Engineer: The target is the ribosomal protein S18 acetylase RimI from Bacillota: MNSNINFVQVLPDDPDLISLISKLDQYLYELYPADEVFGVDLNDPYAYDIHFVIAYLDETPVGCGAVREIDEQNAELKRFFVEPRYRNRGIAGLILNQLENVARHRKYKFIKLETGDPQNEAIRFYKKNGYYHIASFGEYTSCPSSVCFEKKL

The starting design is a minibinder of 94 residues: MLSPETREALEEILEALRKGELSEYQKLWMRAMKIFSEEKLISPEQRVELRDIYREQAQLGIFDREAEELSPEAMAVYEKGRERLMEVIEEILG

The two are predicted to dock like this:
Amino acid sequence: MNSNINFVQVLPDDPDLISLISKLDQYLYELYPADEVFGVDLNDPYAYDIHFVIAYLDETPVGCGAVREIDEQNAELKRFFVEPRYRNRGIAGLILNQLENVARHRKYKFIKLETGDPQNEAIRFYKKNGYYHIASFGEYTSCPSSVCFEKKL
Amino acid sequence: MLSPETREALEEILEALRKGELSEYQKLWMRAMKIFSEEKLISPEQRVELRDIYREQAQLGIFDREAEELSPEAMAVYEKGRERLMEVIEEILG
Repeated sequence: MNSNINFVQVLPDDPDLISLISKLDQYLYELYPADEVFGVDLNDPYAYDIHFVIAYLDETPVGCGAVREIDEQNAELKRFFVEPRYRNRGIAGLILNQLENVARHRKYKFIKLETGDPQNEAIRFYKKNGYYHIASFGEYTSCPSSVCFEKKL
Repeated sequence: MLSPETREALEEILEALRKGELSEYQKLWMRAMKIFSEEKLISPEQRVELRDIYREQAQLGIFDREAEELSPEAMAVYEKGRERLMEVIEEILG
């Protein structure tokens, strides 16, 4: 079991975060046209408006995710990734719960997301965790392949 | 030379850091680091130093807790981190 997972909130220039995000982006570019990959430039000063979390198993970074403000009531979950060799161990659920707690601490009422991973597995995962389908929001309204979800916090 | 807007923002951050309120502390760090990045106000060595201090505080849960919930170890790390960020801002302001 994954009882030794530790979460660390990090700045955008954290070397472990950069490595994890690079792997996520590489995977997404293999699946989607470049203009359908909605990334975050970690070198942009606006990356400091985003709250990034790394999950560690002991000293090994095994996954990450982020919370970004949409508005006073709504947060967005972004950059959600678990290293393939650490999947199917409940780590994704632990990261999701941590990101939701960050959003609750910040007093958001809703957390929204768009899935860019294989849709069936991601959709089942989010639905299992209480997310429901919504109309596209923000930058995703112009992307037909995007599937958007939200959860009341 | 700092623009008047940047100077005012850094002074606001510094004043808030001096108050020592934990509830807004992470936001103050993020605002400062954003300004430092936008305006290129710190050296690469300072950036690494501040990043490591931020990570240490995060590992102790400092950004997610009330002051009375902090252990003596976490409180000491918080005070050191807060003081160091203030020093860097003060150096920039002159």

What does the site look like?

Analyst: On the target, strand residues V8 and Q9 lead into a loop carrying hydrophobic V10 and L11 and acidic D13 and D14, followed by P15 and D16. Nearby lie a helical patch of P45, Y46, Y48 and D49, the strand residues H51 and Y56, and a helix bearing N101, V102, H105 and R106. The binder faces the site with its second and third helices and the loop after them. All structures and binding effects here are computed estimates, untested by experiment.

Engineer: Were the binder to carry M33E/Y54I, how would it fare against the start?

Analyst: It is predicted to bind far worse. Binder M33, in helix 2, rests against target L11 and Y48, while Y54, in helix 3, covers target V10 and L11. The variant has no reliable pose. A charge beside hydrophobic residues and the loss of a broad ring could each be costly.

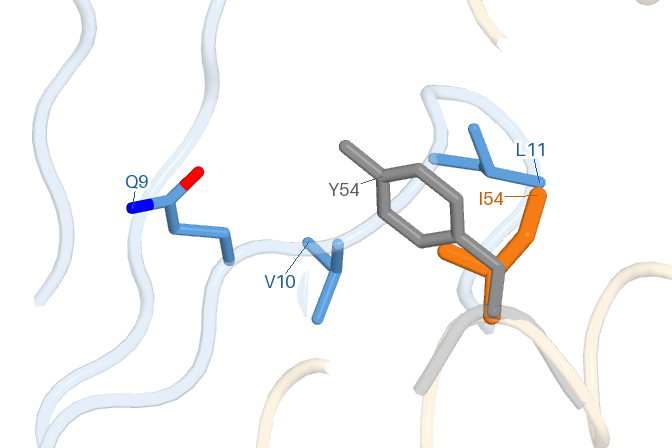
Y54I laid onto the earlier pose near target Q9, V10 and L11, with the old side chain gray, the new one orange and target residues blue. Only one of the repeated predictions is pictured each time, with dashes for its possible hydrogen bonds; the text goes by what most predictions agree on, which may be fewer bonds.

Engineer: Does R51E/R55E impair binding?

Analyst: Yes, predicted binding is severely impaired. Both arginines sit in binder helix 3. R51 lies against target L11, D13 and P15, and R55 forms salt bridges with target D14 and D16 and a hydrogen bond to Y56. No convincing complex emerges with the glutamates, plausibly because this acidic stretch repels them.

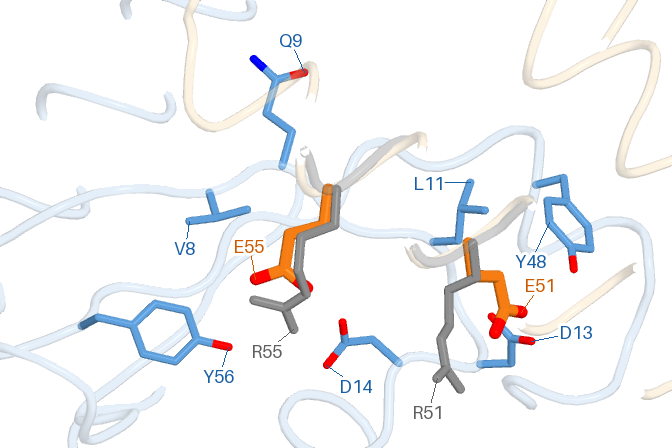
R51E/R55E laid onto the earlier pose near target L11, D13, D14 and Y56.

Engineer: Is binding impaired by A58L?

Analyst: Yes, heavily, according to the prediction. Binder A58, in helix 3, only grazes target V8 and Q9. The leucine variant cannot be placed with confidence, which suggests there is too little room against the strand for a bulky side chain.

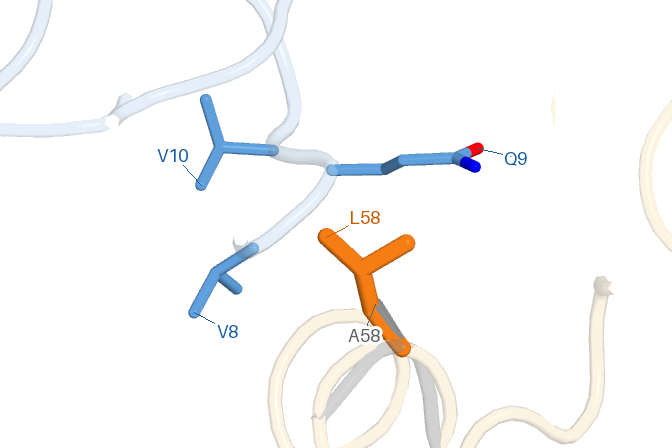
A58L laid onto the earlier pose beside target V8, Q9 and V10.

Engineer: How would the binder fare with K34M/D64Q?

Analyst: Far worse is the prediction, with no dependable pose. Binder K34, in helix 2, lies along target P45, Y46 and Y48 and pairs with D49, while the binder's loop residue D64 hydrogen-bonds to target Q9. Methionine cannot make lysine's salt bridge, a possible cause, though this round doesn't separate the swaps.

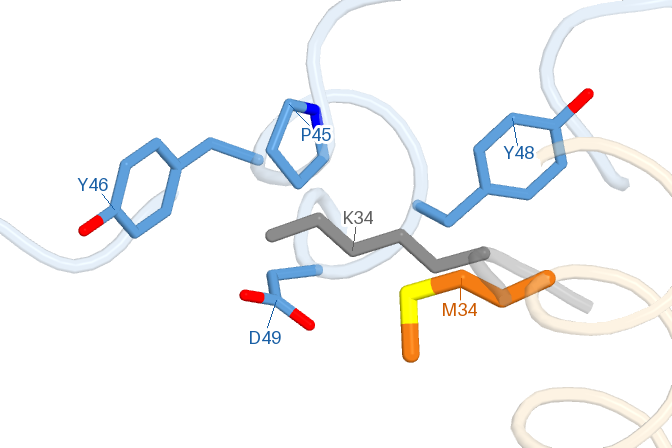
K34M with target P45, Y46, Y48 and D49.

Engineer: Does S37F/R51I impair binding to the target?

Analyst: Yes, modelled binding is weaker. In binder helix 2, F37 keeps serine's contacts with target P45 and Y48 and adds N43. I51 retains target D13 but loses L11 and P15. Elsewhere, binder R55 settles against target D14 and K34 leaves target Y46. Isoleucine's shorter reach may be the cost, but the bulky phenylalanine could contribute.

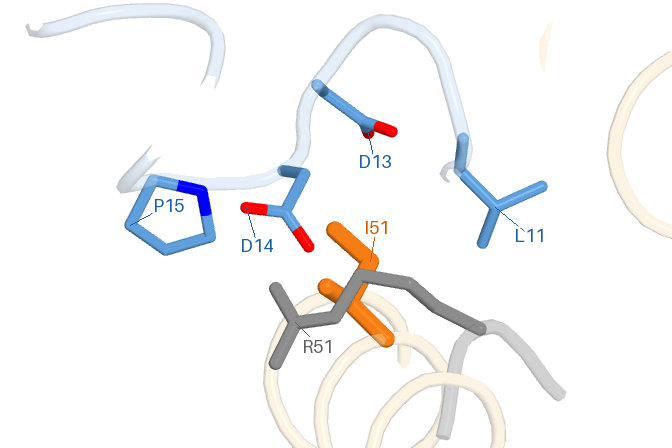
R51I with target L11, D13, D14 and P15.

Engineer: Is binding impaired by Y54R alone?

Analyst: Yes, a large loss is predicted, and the pose becomes uncertain. The binder's tyrosine ring offers a flat surface to target V10 and L11. Arginine's charged tip is presumably a poor partner for those hydrophobic side chains.

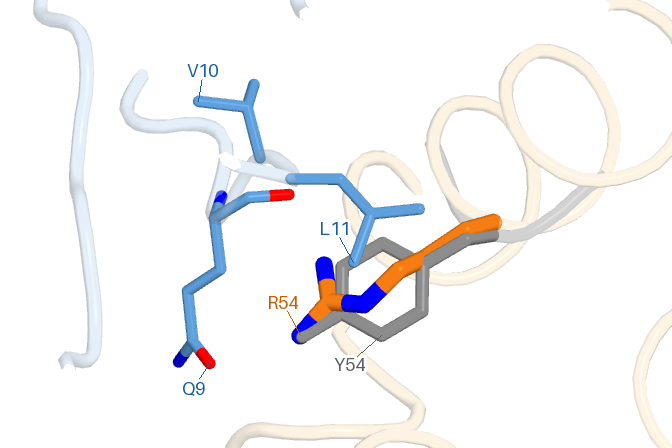
Y54R laid onto the earlier pose near target Q9, V10 and L11.

Engineer: Were it to carry M30F/M33I, how would it compare?

Analyst: It is expected to bind worse. Both methionines in binder helix 2 touch target L11 and Y48, whereas F30 meets target Q9 and L11, and I33 keeps only Y48. Binder Y54 gains a hydrogen bond to the target's Q9 backbone, but K34, S37 and R55 lose links to target P45, Y48 and Y56, respectively. The stiffer side chains may shift how the binder sits.

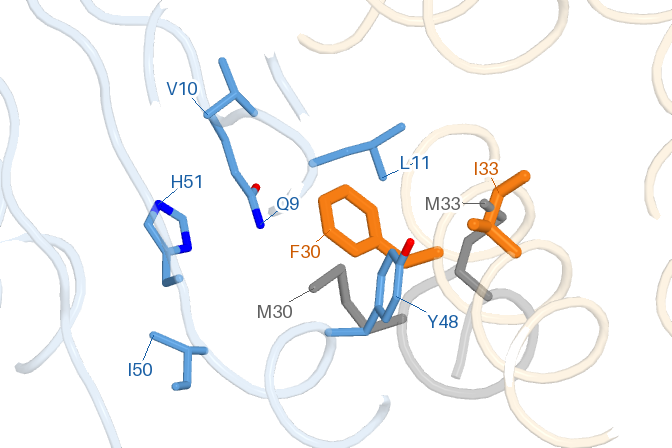
M30F/M33I with target Q9, L11, Y48 and H51.

Engineer: Does M33L/A58T impair binding?

Analyst: Yes, computed binding drops. Binder L33 still touches target L11 and Y48, and T58 now presses on target V8 and Q9, hydrogen-bonding to the Q9 backbone. These contacts don't explain the loss, and they show that an added hydrogen bond need not improve a design.

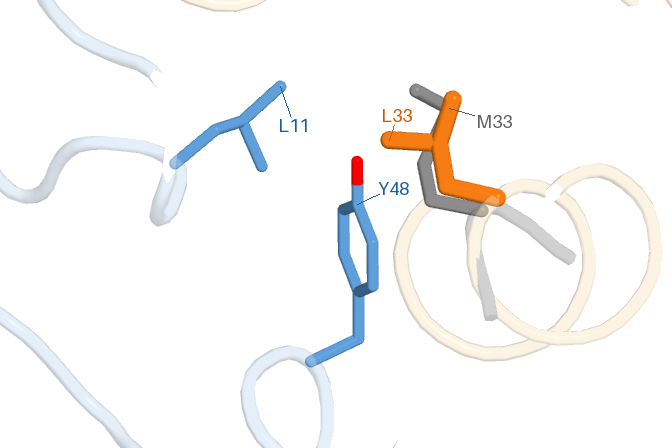
M33L with target L11 and Y48.

Engineer: Is binding impaired by R47F?

Analyst: Yes, it is predicted to weaken. This position in binder helix 3 trades a salt bridge with target D13 for contact with target Y48. Binder S37 also loses target Y48, and Q59 loses target V8. The ring apparently doesn't make up for the charge pair and the lost packing.

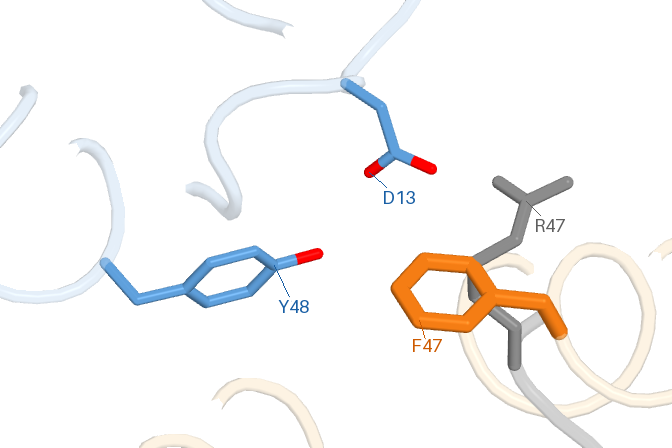
R47F with target D13 and Y48.

Engineer: How would F63Y/D64N fare against the working design?

Analyst: It is predicted to be on par, so the start remains the working design. In the binder's loop, F63 brushes target Q9 and D64 hydrogen-bonds to it. Neither replacement holds a steady contact, and binder M33 loses target L11. The aspartate's hydrogen bond therefore seems dispensable.

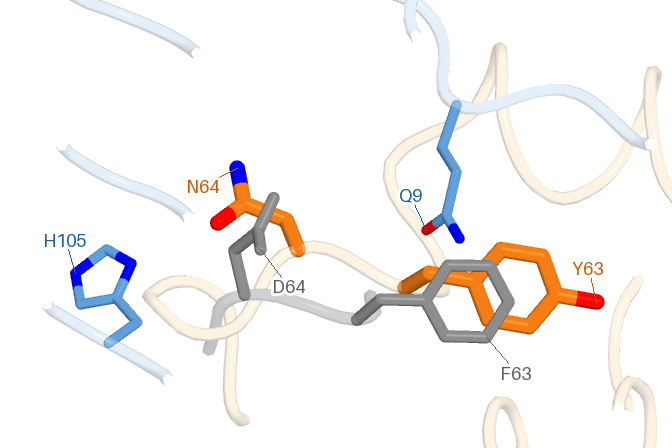
F63Y/D64N with target Q9 and H105.

Engineer: Does Q26E/Q57A impair binding?

Analyst: No, it improves predicted binding and becomes the working design. In binder helix 2, Q26 hydrogen-bonds to target Q9, whereas E26 forms a salt bridge with target R106. Binder M30 moves from target L11 and Y48 to H51. Position 57, in helix 3, has no lasting contact either way. The salt bridge is a tempting explanation, but alanine may also stabilize its helix, and neither swap is isolated.

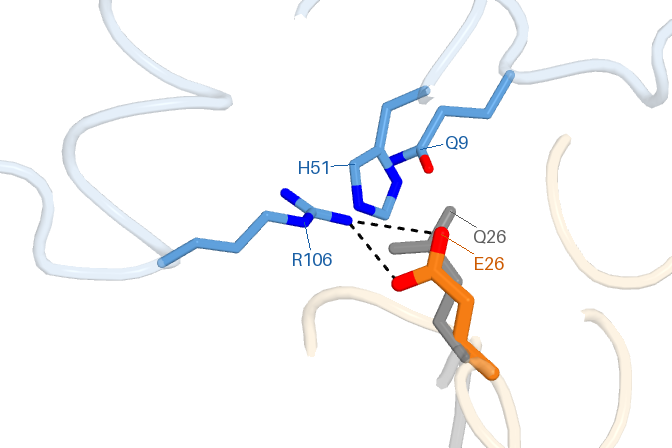
Q26E with target Q9, H51 and R106.

Engineer: Is binding impaired by adding D64M?

Analyst: Not at all; modelled binding is enhanced, and the swap is kept. The binder's loop gives up its hydrogen bond to target Q9 and lays methionine against target V102 and H105. Binder E26 picks up a hydrogen bond to Q9. A flexible, nonpolar side chain appears to suit this target helix, and Q9 still has a partner.

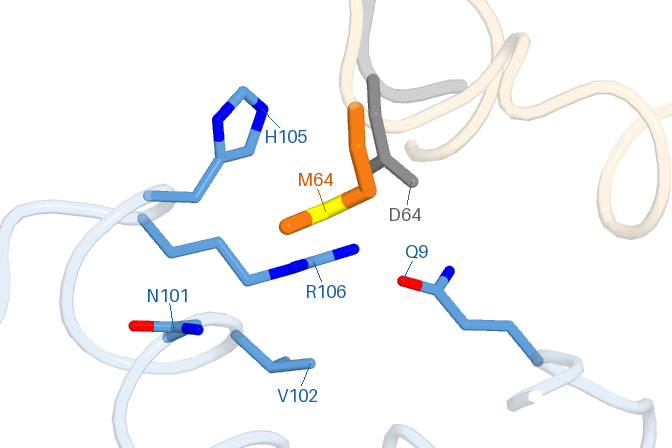
D64M with target Q9, N101, V102, H105 and R106.

Engineer: Were the working design to carry E26Q/S37V, how would it fare?

Analyst: Better, by prediction, so both swaps go forward. Binder E26 has hydrogen bonds to target Q9 and H51 and the salt bridge with R106. The restored glutamine bonds to Q9 and R106 and lies against R106. Binder V37 touches only target Y48, where serine also reaches P45. Binder R47 gains a hydrogen bond to Y48 and loses some packing on target D13. Valine may suit the tyrosine ring, though its share is unclear, and the salt bridge with R106 looks unnecessary.

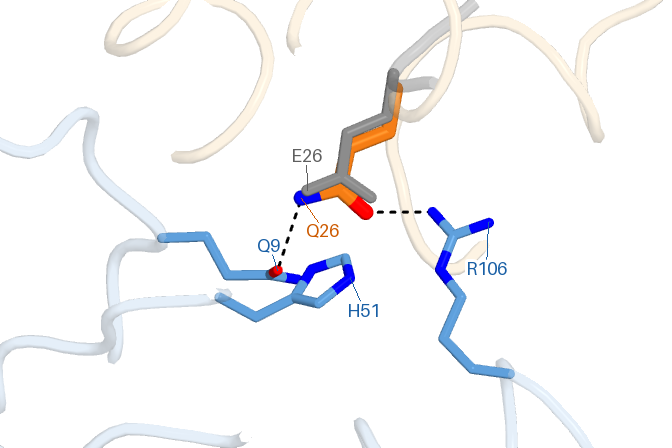
E26Q with target Q9, H51 and R106.

Engineer: Does R51W impair binding of this design?

Analyst: Yes, predicted binding falls sharply, and no trustworthy pose remains. Here binder R51 stretches across target L11, D13 and P15 and hydrogen-bonds to the D13 backbone. Rigid, uncharged tryptophan probably cannot follow that path along an acidic loop.

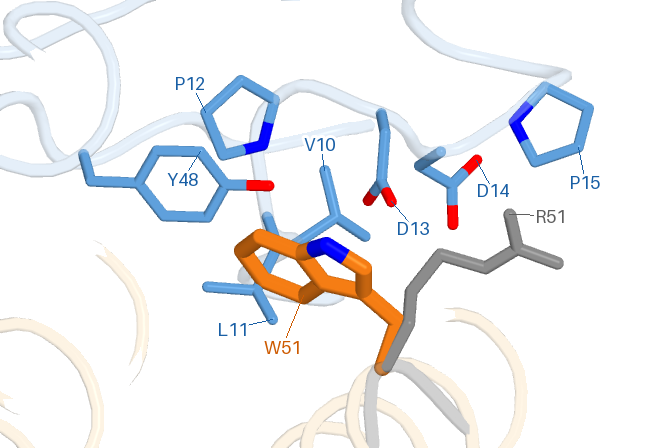
R51W laid onto the earlier pose near target L11, D13, D14 and P15.

Engineer: Is binding impaired by R51H/Y54R?

Analyst: Yes, greatly in the prediction, with no credible complex. Histidine probably lacks the reach of binder R51 across target L11, D13 and P15, and the ring covering target V10 and L11 is gone. Y54R is very damaging alone in the starting design, so this round says little about histidine itself.

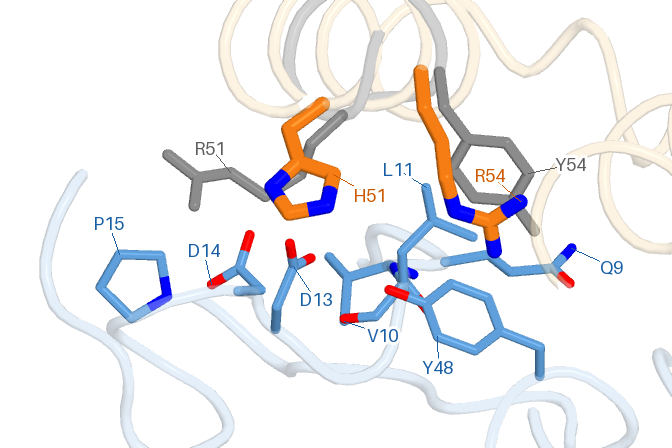
R51H/Y54R laid onto the earlier pose near target V10, L11, D13 and P15.

Engineer: How would the binder fare with I53M?

Analyst: It is expected to match the working design, which stays unchanged. Although position 53 neighbors Y54 in binder helix 3, neither isoleucine nor methionine keeps in touch with the target, which probably explains the tolerance.

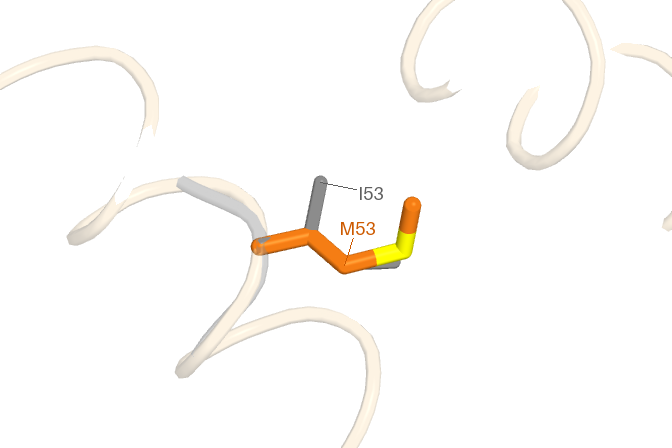
I53M, with no target residue close enough to be drawn.

Engineer: Does M1S/R65K impair binding?

Analyst: No; predicted binding is left about the same, and the swaps are not kept. Binder position 1 is at the start of the chain and 65 is in the loop after helix 3. Neither engages the target steadily, before or after.

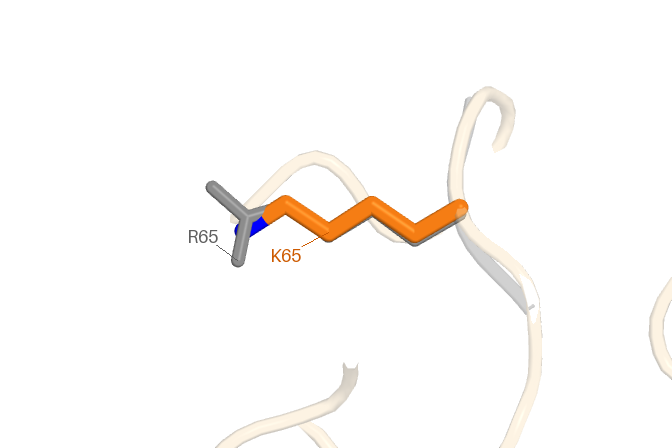
R65K, with no target residue near enough to show.

Engineer: Which design comes out best overall?

Analyst: The one carrying S37V/Q57A/D64M, with position 26 back at glutamine. It is predicted to bind far better than the start, and its interface is modelled with confidence. Its sequence is: MLSPETREALEEILEALRKGELSEYQKLWMRAMKIFVEEKLISPEQRVELRDIYREAAQLGIFMREAEELSPEAMAVYEKGRERLMEVIEEILG

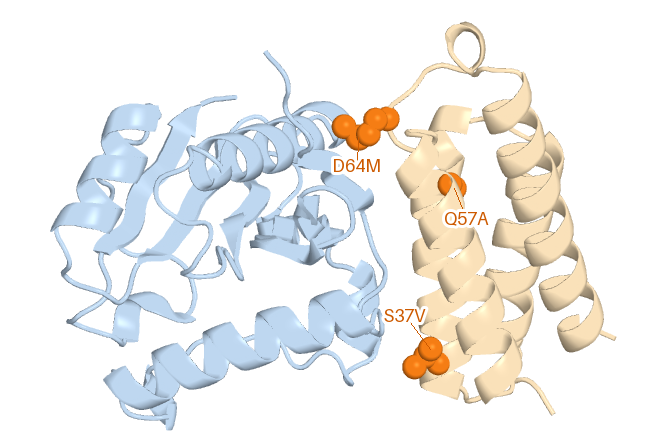
The whole final complex, with the target pale blue, the binder pale orange and the side chains changed by S37V/Q57A/D64M as orange spheres.

Engineer: What does this target want from a binder?

Analyst: In binder helix 3, the predictions favor an aromatic Y54 over target V10 and L11, and arginines at 47, 51 and 55 facing the acidic stretch around target D13 and D14. Binder position 58 does best as a small alanine beside the target strand.

In helix 2, they favor flexible methionines at 30 and 33, the first against target D49 and H51 and the second against L11 and Y48. Binder K34 pairs with target D49, a compact V37 meets target Y48, and a polar Q26 links target Q9 and R106. The evidence for these positions, and for R55, comes from paired swaps, so each preference is less certain. In the binder's loop, a single swap supports nonpolar methionine at 64, which ends up against target N101, V102 and H105.

The predictions argue against acidic residues facing the target's acidic loop, charges over its V10 and L11, aromatic replacements for binder R47 or R51, and bulk at binder position 58.